The target is a DUF3052 domain-containing protein from an unclassified Azospirillum.

Target sequence: MPDTLPETLLLTPGTRARLIGLPKSLAPLFEPLPPGVHLNESGAEPAGWLMLFAKDRPALDAFATVAVSEVAYDGVLWIAHREDHLPADTVRQAMEPFGFDAVAAAPLTEAWMALRFRPKERVAPEI

Starting antibody, heavy-chain then light-chain variable domain: VH: QVQLVQSGAEVKKPGSSVKVSCKASGYTFSNPMMHWVRQAPGQGLEWMGWIMTYYGVTQYNEKFKGRVTITADKSTSTAYMELSSLRSEDTAVYYCARSYRLGFYWGQGTTVTVSS VL: DIQMTQSPSSLSASVGDRVTITCKASQNIYSALAWYQQKPGKAPKSLISSANKLQSGVPSRFSGSGSGTDFTLTISSLQPEDFATYFCQQHIYIKFTFGQGTKVEIK

Here is the predicted structure of the unmutated complex.
Amino acid sequence: MPDTLPETLLLTPGTRARLIGLPKSLAPLFEPLPPGVHLNESGAEPAGWLMLFAKDRPALDAFATVAVSEVAYDGVLWIAHREDHLPADTVRQAMEPFGFDAVAAAPLTEAWMALRFRPKERVAPEI
Amino acid sequence: QVQLVQSGAEVKKPGSSVKVSCKASGYTFSNPMMHWVRQAPGQGLEWMGWIMTYYGVTQYNEKFKGRVTITADKSTSTAYMELSSLRSEDTAVYYCARSYRLGFYWGQGTTVTVSS
Amino acid sequence: DIQMTQSPSSLSASVGDRVTITCKASQNIYSALAWYQQKPGKAPKSLISSANKLQSGVPSRFSGSGSGTDFTLTISSLQPEDFATYFCQQHIYIKFTFGQGTKVEIK
């Protein structure tokens, strides 16, 4: 059977999750949430799962620092982007100064793709 | 809840180095972006750089590149800023600050005086 | 580098006055702007992030507005504890800059 969207996005039950910049039109993708997921809880604790929505490079630049500051070490970090305004290679390059490499991609809609990032030290070097 | 406690005041001679510490408590140290900001007497705030504390990745204000080194020790929840080749104009209060929802939690500041 | 220019550099006001401080970025920073309050001998305190998001515990008389290059901090009814220096700060992408500050003094 094909994975559900939460399974594809590694959003597991009980996770402290954050969505940054979620467009209203995409809200149904995250309803319902897996059991026990607490979305956008307040407090200083980092999120185990985070998705930043960046429709273009300016949106990425405005919030990339927030996203990397709020996700836990080697937590699940997704950058959702519109390919026609913000190509995947541009997202990869923008995340490099923060010490992240892209490790996976997932479609969200026809217009939106998500890239998953991990710390470079957690990604095997290519030969 | 969130606290950043910095090391004590220092008096230094020109040409020497200073290393200021910033110990975090009240939150998980992993993956906060820690900033260093200084303020000379009667002057404004000047951003020096940041570190991704768990990753060790840094960015510096170009003004200080080559003289500033920012590090972190995740086992002690402590960040460090070392400024070398000190000059009298480096006399300032040095702050650490943790990013939180686009704002900062600030340390109490560390006064560094550079005089002969 | 993105330069941040505050106006005015200082102002005098009375308790109860409406105070407005402006901040101009040398290039488009969208909404990536924060405001801080600093009292003498103290560390700065965060007031507003993302141009208009009031930090927890900050009185509702503080508000922020603007986007792009022009931003405003407003204190709707100045209180005795609001006499301080206020800084804006851009936080777009990886390098940050502060405005030079605005000192709010008692008239």

Residues are numbered sequentially along each chain. All the structures here are computed, and every change in binding reflects how a structure prediction model scored that variant's interface; nothing was measured.

## Trial 1: heavy-chain M52L + light-chain H91L

Computed binding went up for this double mutant, which became the current lead. In CDR-H2, heavy-chain Met52 had rested against target Val68; Leu52 kept that contact and added target Phe98. In CDR-L3, light-chain His91 had only grazed target Asp61 and Ala62, and Leu91 made an equally slight contact with target Val66. Nearby, light-chain Tyr30 moved off target Pro58 and onto Ala62 and Phe63. Leucine is nonpolar and so suits the greasy surface at Val68 and Phe98, but methionine is nonpolar too, and the two substitutions were not separated.

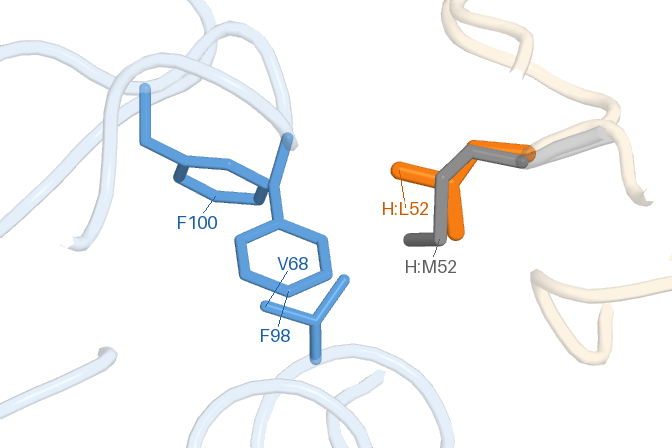
Heavy-chain M52L near target Val68, Phe98 and Phe100, with the old side chain in gray, the new one in orange and the target's residues in blue. Throughout, dashed lines are the polar contacts of just the one model drawn; the text goes by what most predictions agree on, which may be fewer bonds.

## Trial 2: heavy-chain F29S + heavy-chain N31L

Predicted affinity increased again, and both substitutions were carried forward into the current lead. The contacts say little about why. Heavy-chain Phe29, in CDR-H1, had no lasting contact with the target, and neither did Ser29. Asn31 had lightly brushed target Pro46, and Leu31 did the same. The one recorded gain was next door, where heavy-chain Tyr27 came to lie against target Glu45. Perhaps a large hydrophobic ring with no partner on the target was simply no loss, but the pair was tested only together.

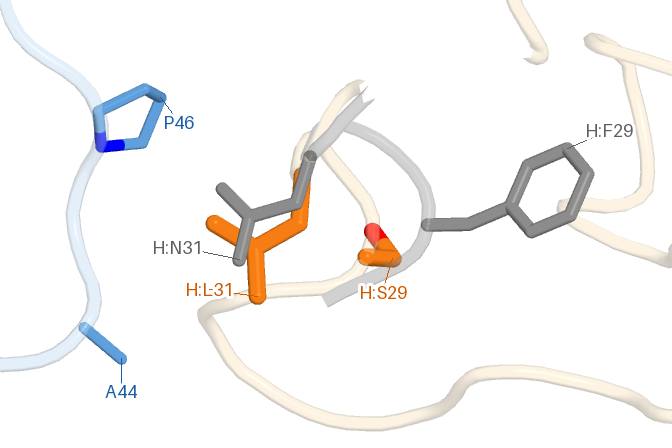
Heavy-chain F29S and N31L near target Ala44 and Pro46.

## Trial 3: light-chain Y30L + light-chain I94N

This mutant is expected to reduce affinity, so the current lead stayed in place. In CDR-L1, light-chain Tyr30 had been set against target Ala62 and Phe63; Leu30 made only loose contact with Pro58, Ala59 and Ala62. In CDR-L3, light-chain Ile94 had covered target Pro97, whereas Asn94 sat against Phe98. Light-chain Ile92 also lost its contact with target Phe63. A likely reason is that leucine, smaller than tyrosine and without its aromatic ring, covers less of this surface. The share owed to Asn94 is unknown.

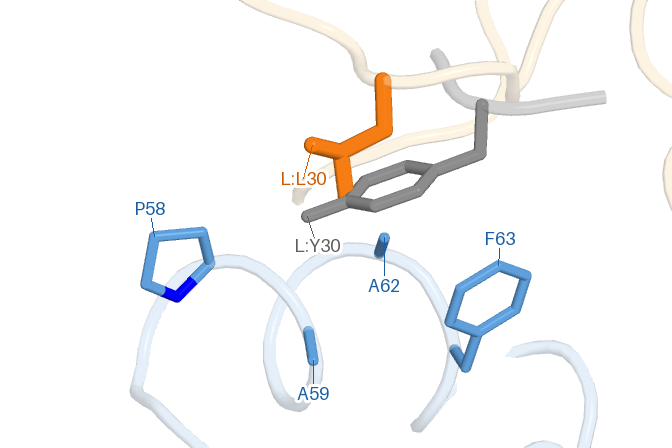
Light-chain Y30L near target Pro58, Ala59, Ala62 and Phe63.

## Trial 4: heavy-chain L31A

Computed binding was essentially unchanged, and the current lead kept Leu31. That side chain, in CDR-H1, had made only a glancing contact with target Pro46, and the shorter Ala31 made no lasting contact at all. With so little touching the target to begin with, trimming the side chain probably had little to take away.

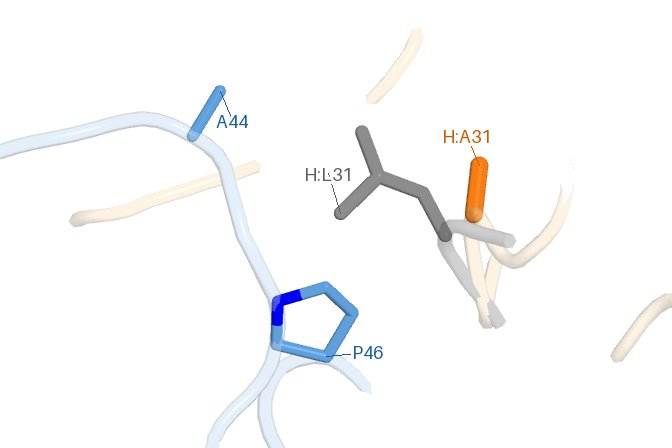
Heavy-chain L31A near target Ala44 and Pro46.

## Trial 5: heavy-chain Y54M + heavy-chain L102V

Computed binding went down, and neither substitution was kept. Heavy-chain Tyr54, in CDR-H2, had lain against target Tyr73, and Met54 still did. The clearer change was in CDR-H3: Leu102 had rested on target Val66, while Val102 held no lasting contact. Heavy-chain Arg101 also lost its side-chain hydrogen bond to the backbone of target Glu41. Valine is shorter than leucine, which may explain the lost reach to Val66, though the mutant cannot show which substitution did the harm.

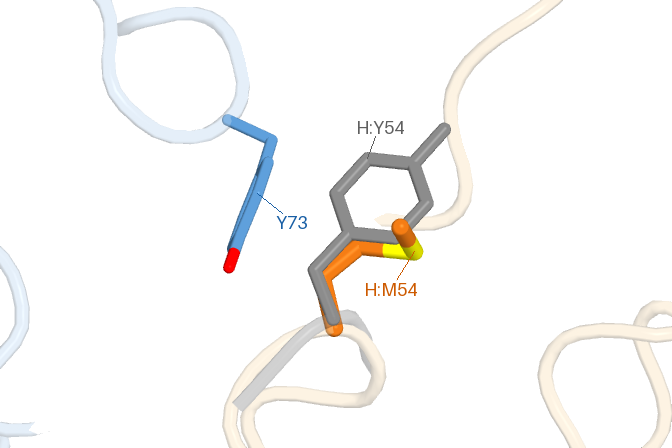
Heavy-chain Y54M near target Tyr73.

## Trial 6: heavy-chain Y100R + heavy-chain L102W

Predicted affinity decreased for this CDR-H3 mutant, and the current lead was unchanged. Tyr100 had used its side chain to hydrogen-bond to the backbone of target Gly43, while lying against Ala44 and Glu70. Arg100 bonded to the backbone of both Ser42 and Gly43 but gave up the contact with Glu70. Trp102 kept Leu102's contact with target Val66 and added Phe63. Neighboring heavy-chain Arg101 lost its packing against target Arg18 and its backbone hydrogen bond to Glu70. One possible reason is that placing a second positive charge beside Arg101 disturbed the loop. Contacts gained at the two mutated positions did not bring a better prediction.

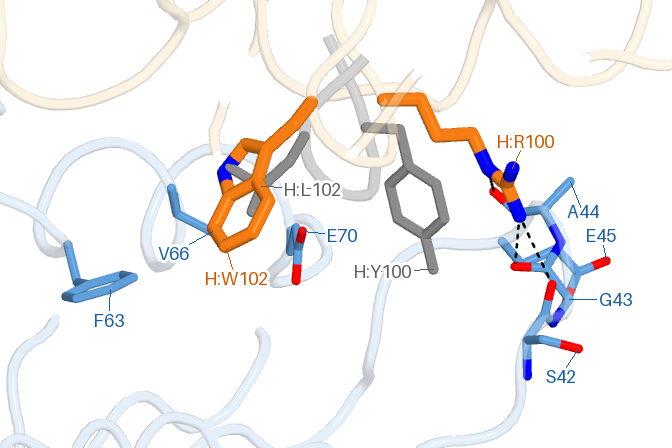
Heavy-chain Y100R and L102W near target Ser42, Gly43, Ala44, Glu45, Phe63, Val66 and Glu70.

## Trial 7: heavy-chain T28P + light-chain Y93W

For this mutant computed binding held level, and the current lead was retained. Heavy-chain Thr28, in CDR-H1, had no lasting contact, whereas Pro28 rested against target Ala44 and Glu45. In CDR-L3, light-chain Tyr93 had contacted target Asp61 and Ala62. Trp93 lay against Asp61, Ala64, Ala94 and Phe98, and its backbone hydrogen-bonded to Thr65. Tyrosine and tryptophan are both large and aromatic, which may be why the exchange was tolerated, although opposing effects from the two substitutions could also have canceled.

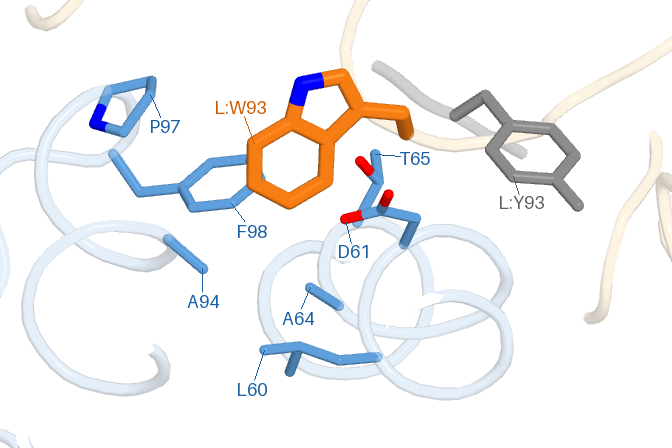
Light-chain Y93W near target Leu60, Asp61, Ala64, Thr65, Ala94, Pro97 and Phe98.

## Trial 8: heavy-chain Y55W + heavy-chain S99T

The pair is expected to reduce affinity, and the current lead stood. Heavy-chain Tyr55, in CDR-H2, had spread across target Tyr73, Phe100, Pro119 and Glu121; Trp55 kept only Tyr73 and Pro119. In CDR-H3, Ser99 and Thr99 both just grazed target Ser69. The bulkier tryptophan may fit less well here, having lost Phe100, but the threonine came with it and its effect was not isolated.

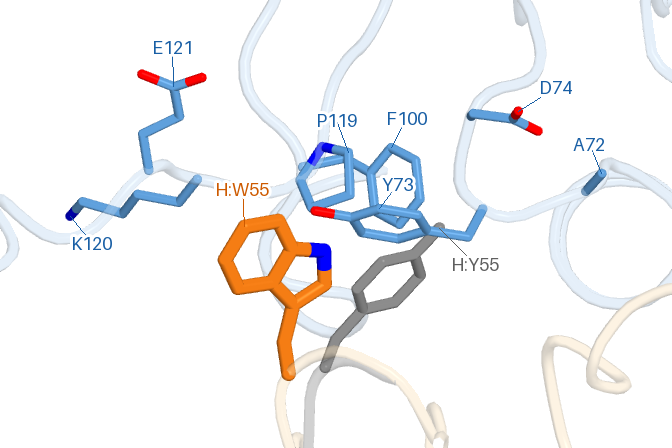
Heavy-chain Y55W near target Ala72, Tyr73, Asp74, Phe100, Pro119, Lys120 and Glu121.

## Trial 9: heavy-chain Y54G + light-chain L91Q

Computed binding fell, leaving the current lead as it was. Heavy-chain Tyr54 had packed against target Tyr73, and Gly54 only skimmed Tyr73 and Glu121. On the other chain, Leu91 had lightly touched target Val66, while Gln91 lightly touched Asp61 and Ala62. Glycine has no side chain with which to cover Tyr73, a plausible cause of the drop, though the glutamine may have contributed.

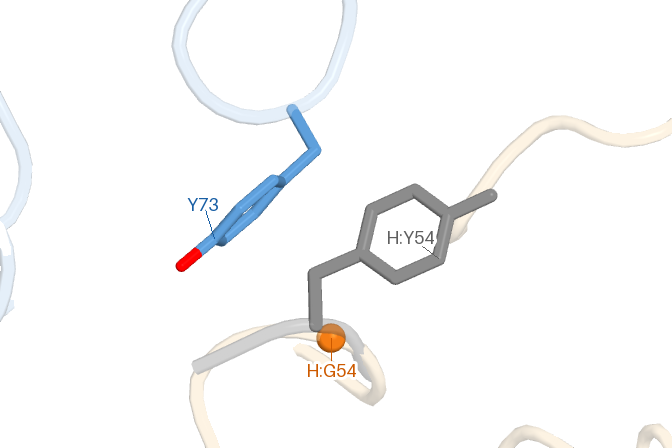
Heavy-chain Y54G near target Tyr73.

## Trial 10: heavy-chain Y27G + heavy-chain L102W

Predicted affinity decreased, and the current lead remained. Heavy-chain Tyr27, in CDR-H1, had both hydrogen-bonded to and packed against target Glu45; Gly27 did neither. Trp102 again covered target Phe63 as well as Val66. Losing tyrosine's ring and polar group is a reasonable explanation, but Trp102 was also present in an earlier mutant with lower predicted affinity, so it may share the blame.

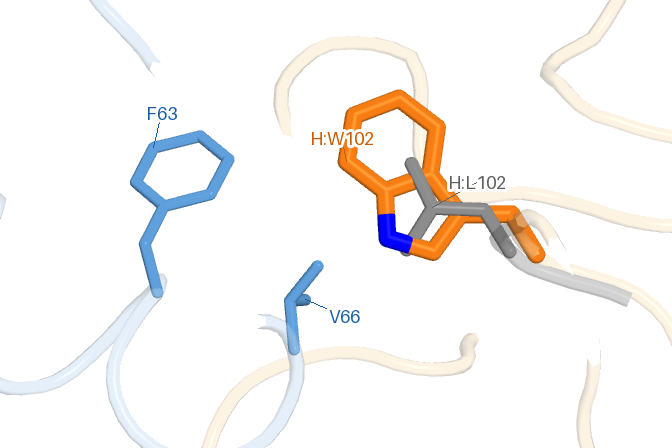
Heavy-chain L102W near target Phe63 and Val66.

## Trial 11: light-chain I92T

Computed binding went up, and this single substitution joined the current lead. In CDR-L3, Ile92 had packed against target Ala62 and Phe63; Thr92 kept only Ala62. Around it, heavy-chain Leu102 took up contact with Phe63, heavy-chain Arg101 came against target Glu70, and light-chain Tyr30 reached target Lys55. The smaller threonine may have left room for these neighbors to settle, even though it touched less of the target itself.

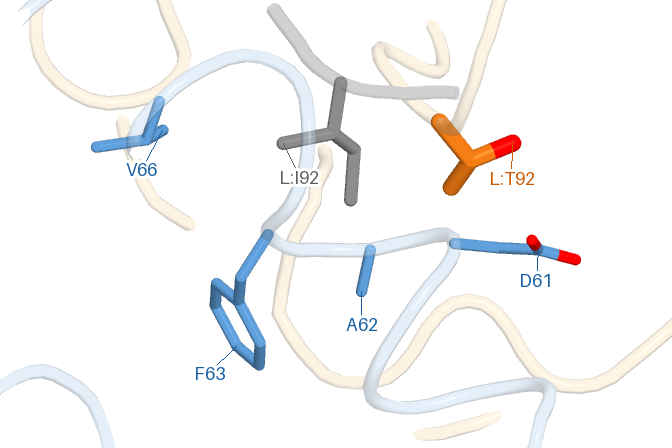
Light-chain I92T near target Asp61, Ala62, Phe63 and Val66.

## Trial 12: heavy-chain L102V + light-chain Y93L

This mutant showed lower computed binding, so the current lead was kept. Heavy-chain Leu102 had covered target Phe63 and Val66, and Val102 held only Phe63. Light-chain Tyr93 had made a side-chain hydrogen bond to the backbone of target Ala94. Leu93 lost it, while keeping its backbone hydrogen bonds to Asp61 and Thr65. Leucine has no polar group to form such a side-chain bond, which may have mattered, but either substitution could account for the result.

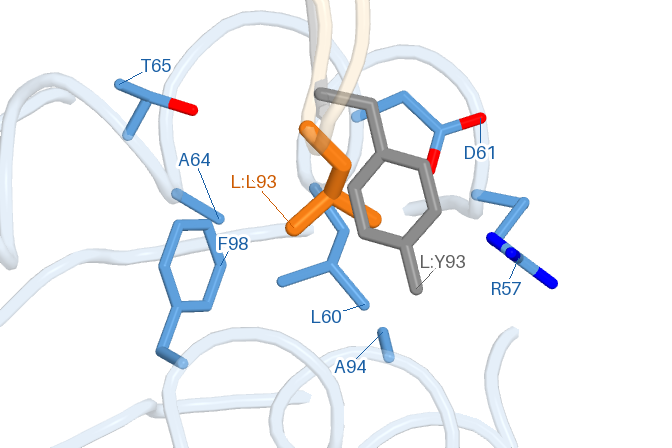
Light-chain Y93L near target Arg57, Leu60, Asp61, Ala64, Thr65, Ala94 and Phe98.

## Trial 13: heavy-chain P32N

Predicted affinity was about the same, and the current lead kept Pro32. This CDR-H1 residue had rested against target Ser69, and Asn32 touched it only lightly. Ser69 is small and polar, so it probably offers little for either side chain to grip.

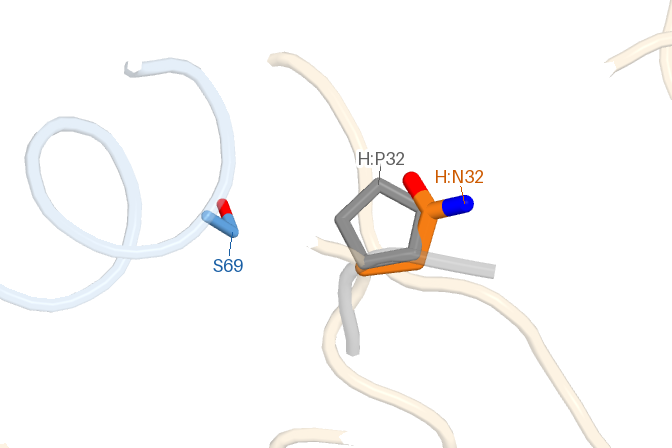
Heavy-chain P32N near target Ser69.

## Trial 14: heavy-chain Y54I + heavy-chain Y55M

No real change in computed binding followed, and the current lead was not replaced. Ile54 stayed against target Tyr73, as Tyr54 had. Met55 gave up Tyr73 but held on to Phe100 and Pro119. Both new side chains are sizable and nonpolar, so they could plausibly go on covering this hydrophobic patch without an aromatic ring.

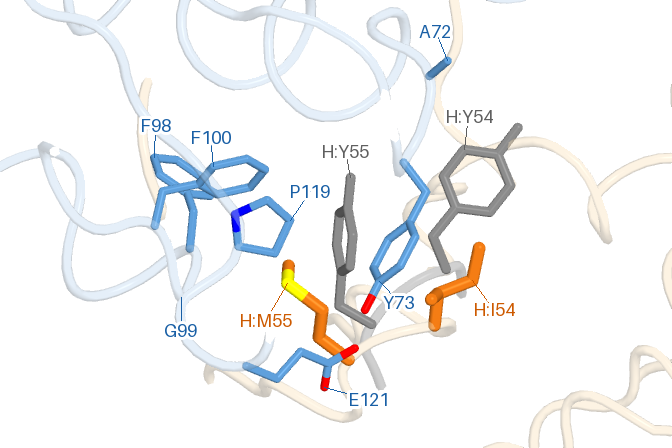
Heavy-chain Y54I and Y55M near target Ala72, Tyr73, Phe98, Gly99, Phe100, Pro119 and Glu121.

## Trial 15: heavy-chain L52M + light-chain S31N

Going back to methionine at heavy-chain position 52, alongside this CDR-L1 change, is expected to reduce affinity; the current lead kept Leu52 and Ser31. Met52 held target Val68 and Phe98 and even added Phe100. Light-chain Ser31 and Asn31 both merely grazed target Phe63. Heavy-chain Arg101 lost its packing against target Glu70. The contacts at the mutated positions do not explain the decline, and the two substitutions cannot be told apart.

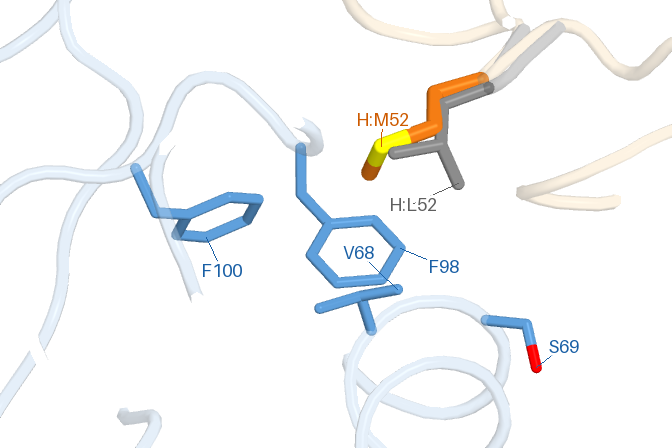
Heavy-chain L52M near target Val68, Ser69, Phe98 and Phe100.

## Trial 16: light-chain F96W

Computed binding dropped sharply, and the current lead kept Phe96. In CDR-L3, Phe96 had packed against target Thr65, and Trp96 did so as well, so the listed contacts do not account for so large a loss. Tryptophan is bulkier than phenylalanine, and a tight space around this position is one possibility.

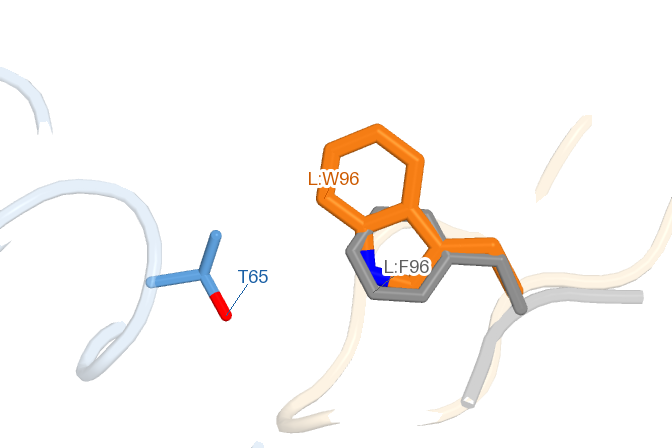
Light-chain F96W near target Thr65.

## Trial 17: heavy-chain Y55K + light-chain I29Y

Predicted affinity decreased greatly, and the current lead was left intact. Heavy-chain Tyr55 had covered target Tyr73, Phe100 and Pro119. Lys55 lost all three and formed a salt bridge with Glu121 instead. Heavy-chain Arg101 also lost its salt bridge with target Glu70. In CDR-L1, Ile29 and Tyr29 both only grazed target Ala62. A charged lysine is probably a poor substitute for tyrosine over a largely hydrophobic patch, though the light-chain substitution may have added to the loss.

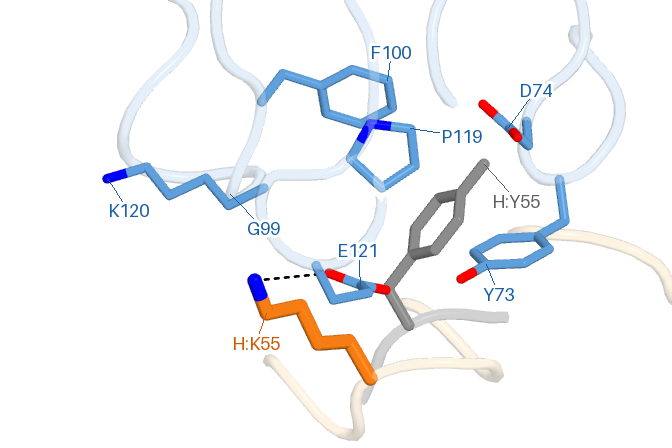
Heavy-chain Y55K near target Tyr73, Asp74, Gly99, Phe100, Pro119, Lys120 and Glu121.

## The final design

The overall best is the lead carrying heavy-chain F29S + N31L + M52L and light-chain H91L + I92T. Its computed binding is far better than that of the starting antibody.

Final antibody, heavy-chain then light-chain variable domain: VH: QVQLVQSGAEVKKPGSSVKVSCKASGYTSSLPMMHWVRQAPGQGLEWMGWILTYYGVTQYNEKFKGRVTITADKSTSTAYMELSSLRSEDTAVYYCARSYRLGFYWGQGTTVTVSS VL: DIQMTQSPSSLSASVGDRVTITCKASQNIYSALAWYQQKPGKAPKSLISSANKLQSGVPSRFSGSGSGTDFTLTISSLQPEDFATYFCQQLTYIKFTFGQGTKVEIK

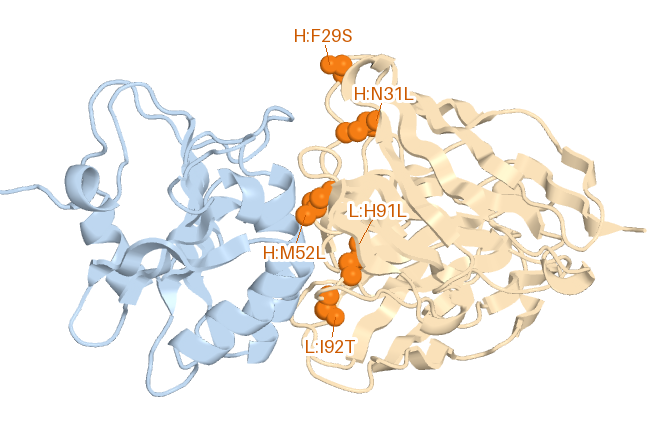
The whole final complex, with the target in pale blue, the binder in pale orange and the side chains that differ from the start as orange spheres.

## What this target wants from a binder

The predictions favor a broad hydrophobic and aromatic surface, with polar contacts at its edge. On the heavy chain, positions 54 and 55 should cover target Tyr73, Phe100 and Pro119. Tyrosine serves at both, and isoleucine with methionine did about as well. Glycine at 54, and tryptophan or lysine at 55, appeared only in mutants with lower predicted affinity. Leucine is favored over methionine at 52, facing Val68 and Phe98, although both comparisons included a second substitution. Leucine also looks best at 102, against Phe63 and Val66: valine and tryptophan each came up twice in weaker predictions, always with a partner.

Near the edge, heavy-chain Arg101 forms a salt bridge with target Glu70, and the side chain of Tyr100 hydrogen-bonds to the backbone of Ser42 and Gly43. Arg101 was never varied, so its value is inferred from contacts alone.

On the light chain, the clearest lessons come from single substitutions: keep phenylalanine at 96 rather than tryptophan, and prefer threonine to isoleucine at 92. Position 93 seems to suit a large aromatic residue, and tyrosine at 30 is the safer choice over leucine, both with the doubt that attaches to paired changes. Heavy-chain positions 31 and 32 tolerated substitution and offer room for other needs.

What to avoid is trading hydrophobic cover for a lone charge, removing a side chain that covers the target, or assuming that a bigger ring or a longer list of contacts means stronger predicted binding.